# Nanobody design review: Prostate and testis expressed 4

Target, Prostate and testis expressed 4: IRKMNTLLLVSFSLLYLKEVMGLKCNTCIYTEGWKCMAGRGTCIAKENELCSTTAYFRGDKHMYSTHMCKYKCREEESSKRGLLRVTLCCDRNFCNVF

Starting nanobody, numbered sequentially along the chain: QVQLVESGGGLVQAGGSLRLSCAASGFTNGNGRMRWYRQAPGKEREWVAAINSARGTTYYADSVKGRFTISRDNAKNTVYLQMNSLKPEDTAVYYCNVLVPGGRGYLEMYWGQGTQVTVSA

Structure prediction before any mutation:
């Protein structure tokens, strides 16, 4: 009887530690420079997710970005209609800055 | 001032290998993202490979995957491109490129001068 509360406390502590230890990322649908213009928030990366920034360039000029927790994030680049899209991935809390 | 200097280009027979180097200065390598691009005569510049500065994870265009390897030496602030099983289609000027944090929350893009790679049939 006396030991039941200890088991519950240890289980609760482990659940709390999982939440605190999860990889935390920034979210934003549309960022210009320092400013998130829409959808500012955070997410906790799920299994196989990393923090991601997708930066959009016209020529050499960085125009805007998006930020999210991204499943199977891979750094890659593509160009469409003169807009260069660069996907960046990182694995430290809030490393996908805006 | 950011500077990128490529070297290691040359003439090689098809099936051969070359190793390109890009020496960088003017930024902390751990804060930049180093990439290789190439431009064949009469064509647009295309992305070839990238290395993630935080994890060292590497990424490749489909056309070079399995044949090219990007790597870096942070102590020398240098990025390498090992090119194996070279084909005439790989003939191009190869450029090193970096994305670094700039002012007001934007990224800045800098290019090297390029090094010529010629693969003969």
């Amino acid at each position: 009887i006396r030991k039941m509360n200890t088991l519950l406390l240890v289980s609760f502590s482990l659940l709390y530690l999982k939440e605190v230890m999860g990889l935390k990322c920034n979210t934003c649908i549309y960022t210009e420079g320092w400013k998130c213009m829409a959808g500012r928030g955070t997410c906790i990366a799920k299994e196989n997710e990393l923090c991601s920034t997708t930066a959009y360039f016209r020529g050499d000029k960085h125009m805007y970005s998006t930020h999210m927790c991204k499943y199977k994030c891979r750094e890659e680049e593509s160009s469409k209609r003169g807009l260069l899209r660069v996907t960046l991935c990182c694995d430290r809390n809030f490393c996908n800055v805006f | 001032q950011v500077q990128l200097v490529e070297s290691g280009g040359g003439l090689v027979q098809a099936g051969g290998s070359l190793r390109l180097s890009c020496a960088a200065s003017g930024f902390t390598n751990g804060n930049g993202r180093m990439r290789w691009y190439r431009q064949a005569p009469g064509k647009e510049r295309e992305w070839v490979a990238a290395i993630n500065s935080a994890r060292g994870t590497t990424y490749y265009a489909d056309s070079v995957k399995g044949r090219f390897t990007i790597s870096r030496d942070n102590a020398k602030n240098t990025v390498y491109l090992q090119m194996n099983s070279l084909k005439p289609e790989d003939t191009a000027v190869y450029y090193c490129n970096v994305l670094v944090p700039g002012g007001r929350g934007y990224l800045e893009m800098y290019w090297g001068q390029g090094t010529q790679v010629t693969v003969s049939a």

All structures and binding effects here are predicted; none is measured.

Step 1. Carrying R33I, N52F and M109Y, the binder is predicted to underperform the reference, initially the starting design. R33 in CDR1 forms a salt bridge with target E75, N52 in CDR2 hydrogen-bonds to it, and both bond to the target's C89 backbone. Their hydrophobic replacements offer only packing, which probably suits this acidic spot less well. Y109 in CDR3 stays against target F57, but the pose shifts and the framework loses its hold on target E77.

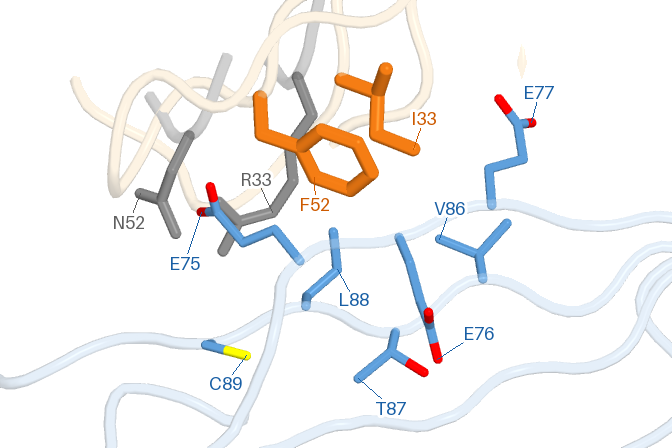
N52F and R33I near target E75, L88 and C89, with old side chains gray, new ones orange and target residues blue. These views use one predicted model apiece and draw its polar contacts as dashes; the text follows the consensus of the predictions, so the two can differ.

Step 2. Per the model, binding after R55M, Y59K and Y106E moves sharply downward. In the reference, CDR2's R55 pairs with target D91 and Y59 lies against target R74 and E75, while CDR3's Y106 covers target E32, G33 and H62. The mutations remove a salt bridge and put like charges near R74 and E32, a plausible cost, though the variant has no reliable pose to inspect.

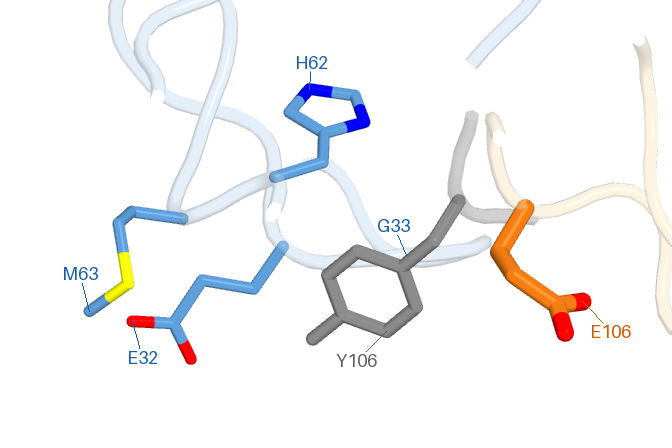
Y106E, overlaid on the reference pose, with target E32, G33 and H62.

Step 3. With N52D and L107K, the binder is expected to fall far short of the reference. L107 in CDR3 rests on target F57 and H62, an awkward setting for a charged lysine, and D52 would bring an acid toward target E75. Either could hurt; the model cannot place the variant with confidence.

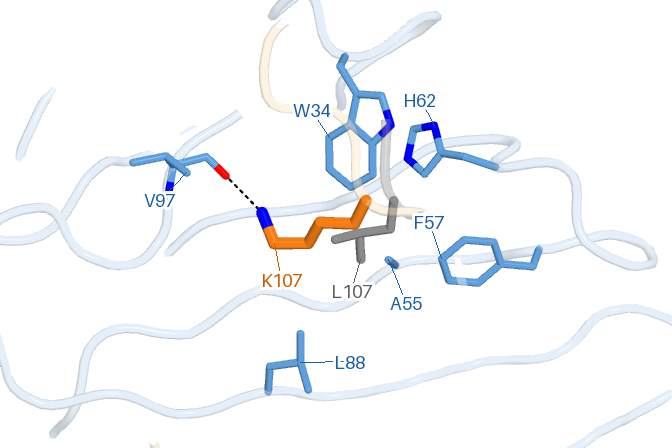
L107K with target F57 and H62.

Step 4. Versus the reference, the R55K and G102D variant is predicted to be the stronger binder. K55 preserves the packing and salt bridge with target D91, while position 102 in CDR3 makes no stable contact before or after. Binder R104 loses a backbone hydrogen bond to target W34, so the contacts do not explain the gain. This becomes the reference.

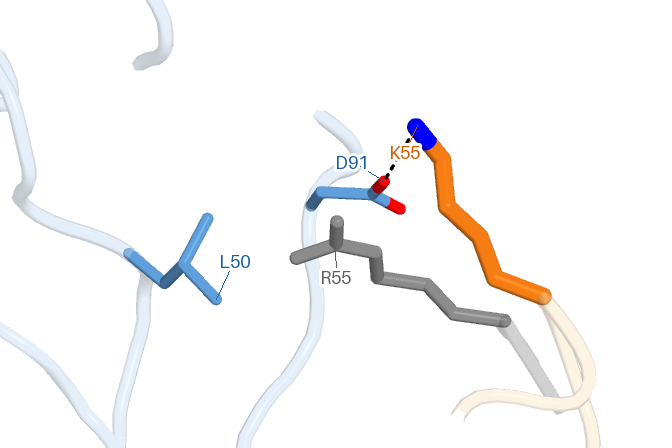
R55K with target L50 and D91.

Step 5. Given G32Q, N52D and K55S, the binder is predicted to bind worse than the reference. Position 32 in CDR1 stays off the target, and D52 gives up the hydrogen bonds to target E75 and C89. S55 trades the salt bridge with target D91 for contact with target R92. Binder W47 and Y59 also lose packing along target E75 to E77, and new CDR3 contacts apparently do not compensate.

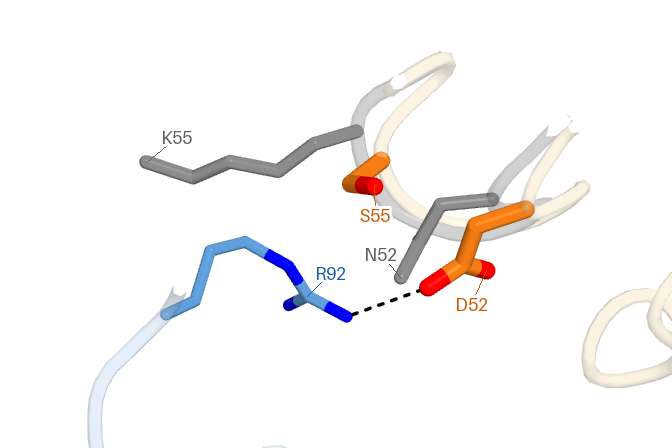
N52D and K55S with target R92, the old binder overlaid on the new pose.

Step 6. For G103V, R104I and Y106R, all in CDR3, predicted binding deteriorates severely. G103 and R104 only graze the target around W34, but Y106 packs against target E32, G33 and H62 and hydrogen-bonds to the G33 backbone. None of the replacements holds a contact, suggesting that this part of the loop has let go.

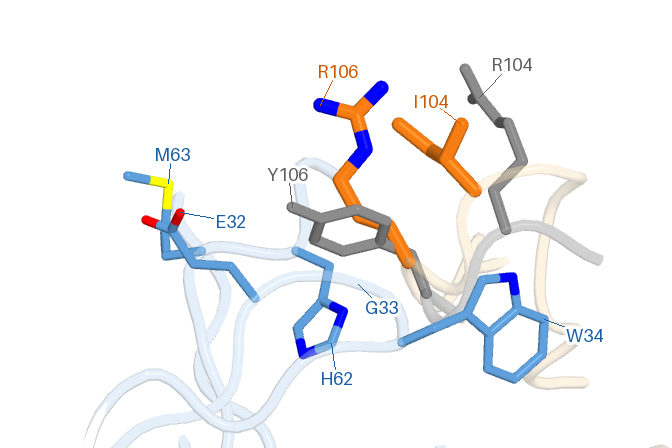
Y106R and R104I with target E32, G33, W34 and H62.

Step 7. Carrying N52E, K55S and T57S in CDR2, the binder is predicted to outperform the reference. E52 gives up asparagine's hydrogen bonds and just brushes target C90. S55 leaves target D91 for R92, and S57 comes within reach of both. Binder Y59 moves from target E75 to C90, and L99 gains target L88. Since K55S also appears in step 5, the benefit seems to depend on the accompanying residues. All three carry forward into the new reference.

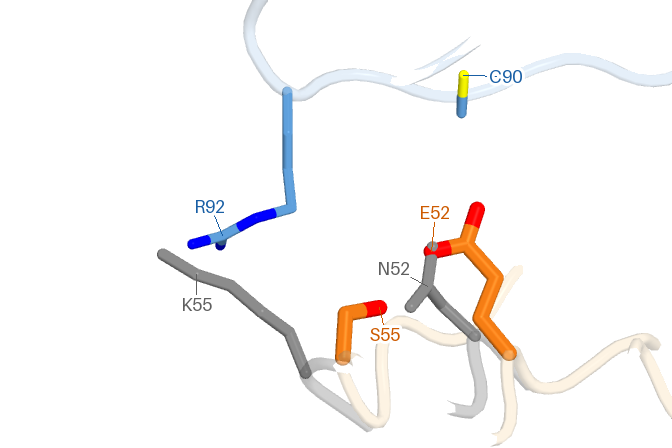
N52E and K55S with target C90 and R92, the old binder overlaid on the new pose.

Step 8. Per the model, R33W, A50H and P101M move binding downward. W33 still touches target L88 but lacks arginine's bonds to target E75 and C89. H50 in CDR2 now presses on E75, and binder R35 loses its salt bridge there too. M101 in CDR3 keeps proline's contact with target W34, so the lost charge pairing is the likelier cause.

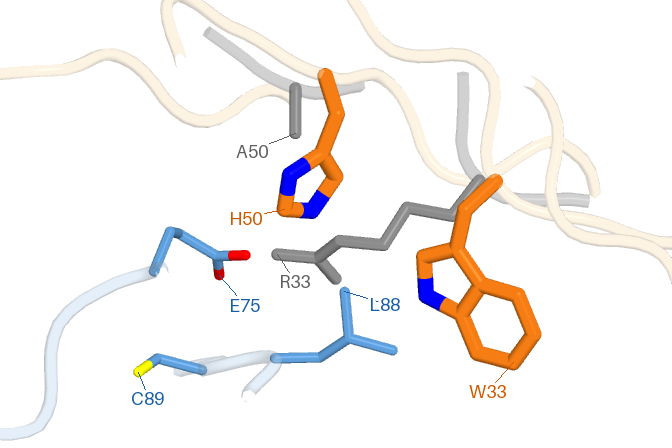
R33W and A50H with target E75, L88 and C89.

Step 9. With R33G, G103V and L107N, the binder is expected to trail the reference badly. No dependable pose emerges. Glycine removes the side chain that pairs with target E75, and asparagine is a polar substitute for leucine against target F57. Valine might also disturb the backbone hydrogen bond that G103 now makes to target W34.

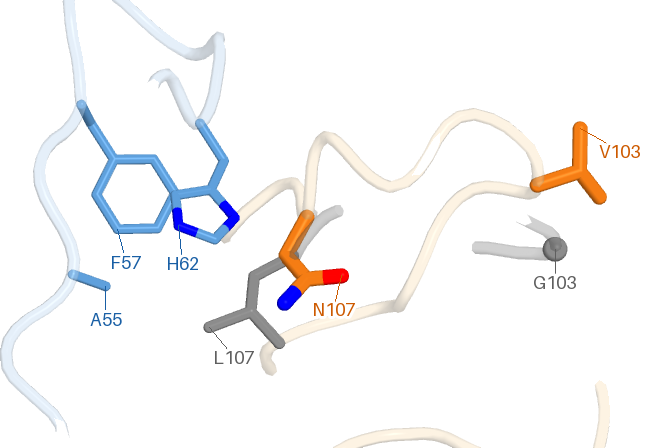
L107N and G103V, overlaid on the reference pose, with target F57 and H62.

Step 10. The L99Y, D102L and G105V variant is modelled as a much weaker binder than the reference. Within CDR3, L99 sits on target L88, D102 skims target W34, and G105 lies close to target G33, W34 and H62. Extra bulk at 99 or 105 may crowd the loop, but without a trustworthy pose this remains a guess.

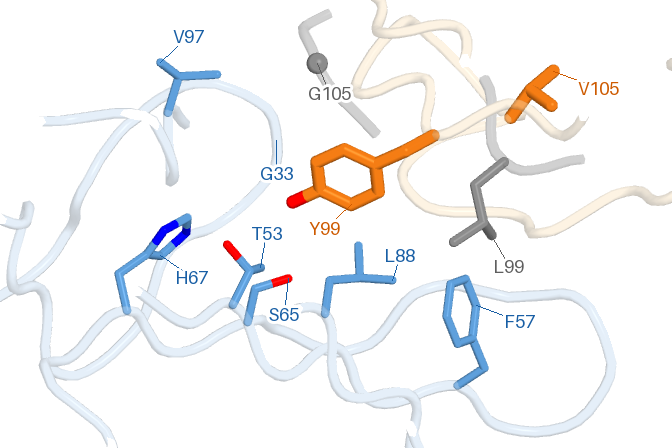
L99Y and G105V with target G33, F57 and L88.

Step 11. Given R33E, Y106F and L107Q, the binder is expected to bind far worse. E33 would face target E75 with the same charge, and Q107 would put an amide against target F57. F106 removes only a hydroxyl, and its effect cannot be separated from the others. The model finds no convincing placement.

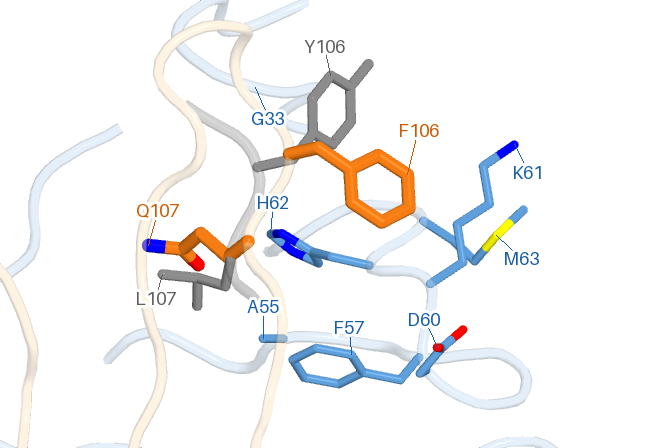
L107Q and Y106F, overlaid on the reference pose, with target G33, F57 and H62.

Step 12. For Y59N, G103L and G105N, predicted binding deteriorates greatly, leaving the pose uncertain. Y59 packs against target C90 and hydrogen-bonds to target D91, a span that asparagine is probably too short to cover. The other mutations add side chains where CDR3 runs close to target W34.

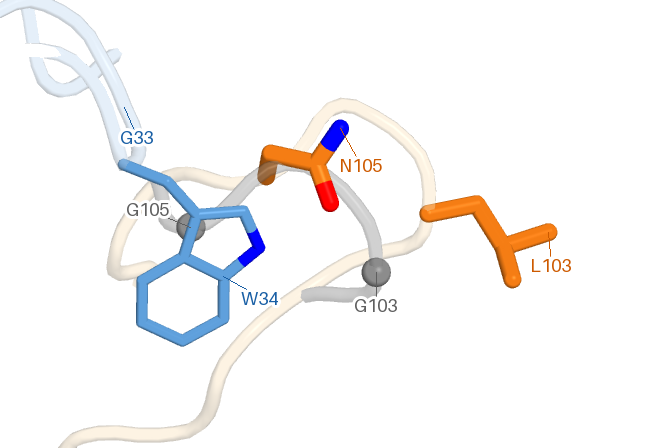
G105N and G103L, overlaid on the reference pose, with target G33 and W34.

Step 13. Carrying G32Y, G103E and R104S, the binder is predicted to outperform the reference. Y32 makes a glancing new contact with target F98, and binder Y59 adds packing on target D91. E103 and S104 retain their predecessors' backbone hydrogen bonds to target W34, so neither glycine nor arginine is required for them. These modest changes do not single out a cause. The variant becomes the reference.

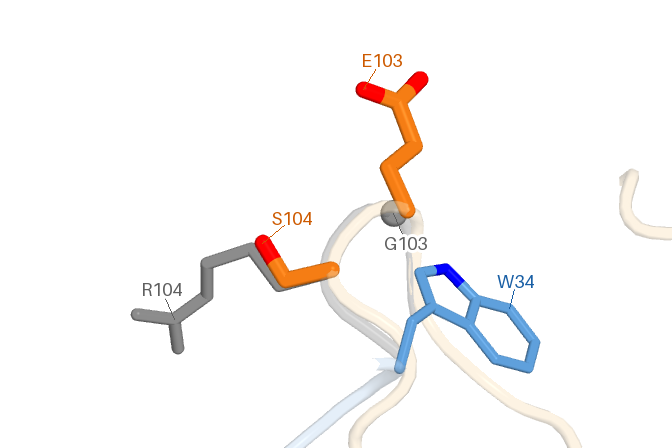
R104S and G103E with target W34.

Step 14. Per the model, binding after Y59N and Y106M moves steeply downward. N59 abandons target C90 and D91 for the target's E77 backbone, and M106 leaves target E32, G33 and H62 for W34 and F98. Binder E52 and S55 lose their bonds to target R92, as does R35 to target E75. One or both tyrosines may keep the wider interface aligned.

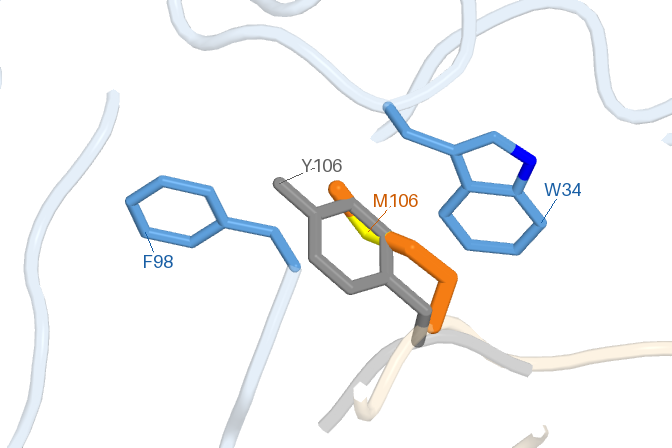
Y106M with target W34 and F98, the old binder overlaid on the new pose.

Step 15. With N29S, E108Q and M109F, the binder is expected to perform far below the reference. Positions 29 in CDR1 and 108 in CDR3 have no lasting target contact either way. F109 keeps target F57 and adds L84, but binder L107 loses target F98, and CDR2 loses contacts with target D91 and R92. The rigid ring may displace the binder, though the contacts only partly explain so large a drop.

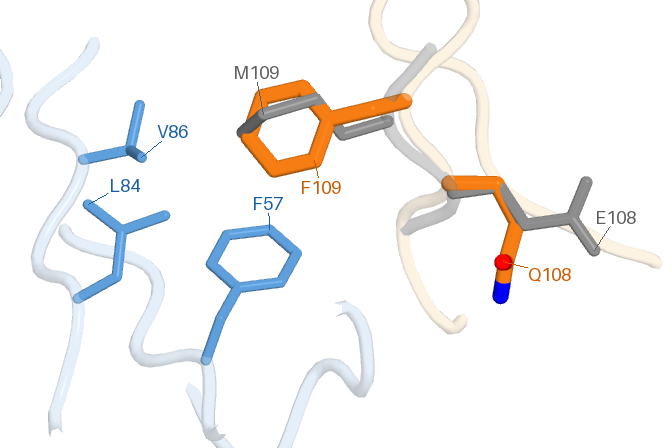
M109F and E108Q with target F57, L84 and V86.

Step 16. Versus the reference, the E52L, S57E and G105Y variant is computed to be a much weaker binder. E52's salt bridge and S57's hydrogen bond to target R92 both disappear. The binder docks differently, with L52 on target E75, E57 paired with target R74, and Y105 on target C90. Tyrosine may simply not fit where G105 approached target G33 and W34.

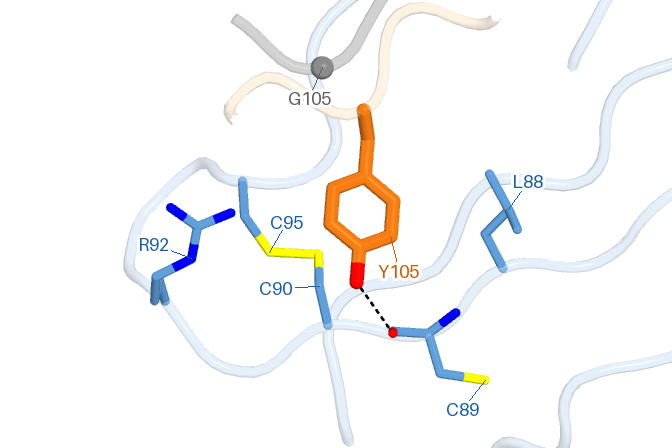
G105Y with target L88, C90 and R92, the old binder overlaid on the new pose.

Step 17. Given L99M and P101W, the binder is predicted to bind much worse. M99 extends beyond target L88 to F57 and V86. W101 keeps target W34 but loses proline's contact with target F98, which binder L107 also loses. Compact residues may seat CDR3 better on this hydrophobic patch.

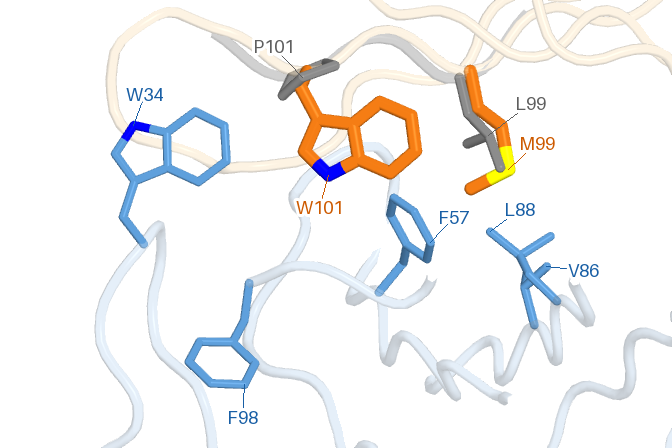
L99M and P101W with target W34, F57, L88 and F98.

Step 18. For R33N, R35L and G105S, predicted binding deteriorates drastically, and no credible pose remains. Both CDR1 arginines form salt bridges with target E75, which neither replacement can do. That loss is a likely cause, although serine at the close-lying position 105 could contribute.

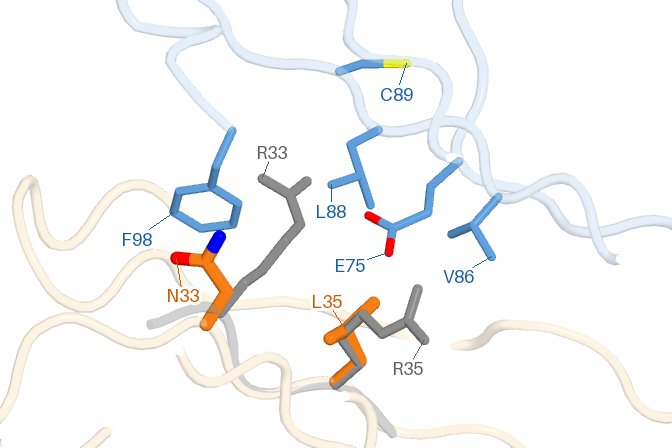
R33N and R35L, overlaid on the reference pose, with target E75, L88 and C89.

The best design overall comes from step 13 and differs from the start by G32Y, N52E, R55S, T57S, G102D, G103E and R104S. It is predicted to bind far better than the start, with a confidently modelled interface.

Final sequence: QVQLVESGGGLVQAGGSLRLSCAASGFTNGNYRMRWYRQAPGKEREWVAAIESASGSTYYADSVKGRFTISRDNAKNTVYLQMNSLKPEDTAVYYCNVLVPDESGYLEMYWGQGTQVTVSA

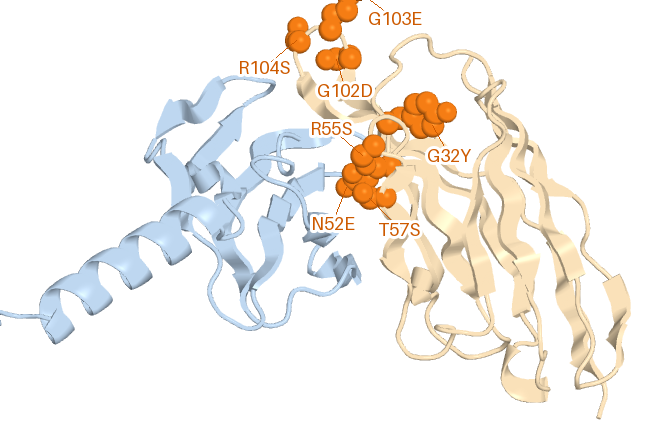
The final complex, with the target pale blue, the binder pale orange and side chains that differ from the start as orange spheres.

The predictions favor positive charge toward the target's acidic patch: binder R33 and R35 pair with target E75, and framework R45 with target E77. Toward target R92, they favor an acid and small polar residues, E52, S55 and S57, with binder Y59 spanning target C90 and D91.

In CDR3, they favor hydrophobic side chains that fit closely: L99 on target L88, P101 on W34 and F98, L107 on F57, H62 and F98, and M109 on F57. Binder Y106 covers target E32, G33 and H62, while positions 103 and 104 bond to target W34 through their backbones and accept polar side chains.

The predictions argue against replacing R33, Y59, G105 or Y106, making L107 polar, placing valine or leucine at 103, or adding aromatic bulk at 99, 101 or 109. Every step combines mutations, so each of these preferences is an inference from combinations.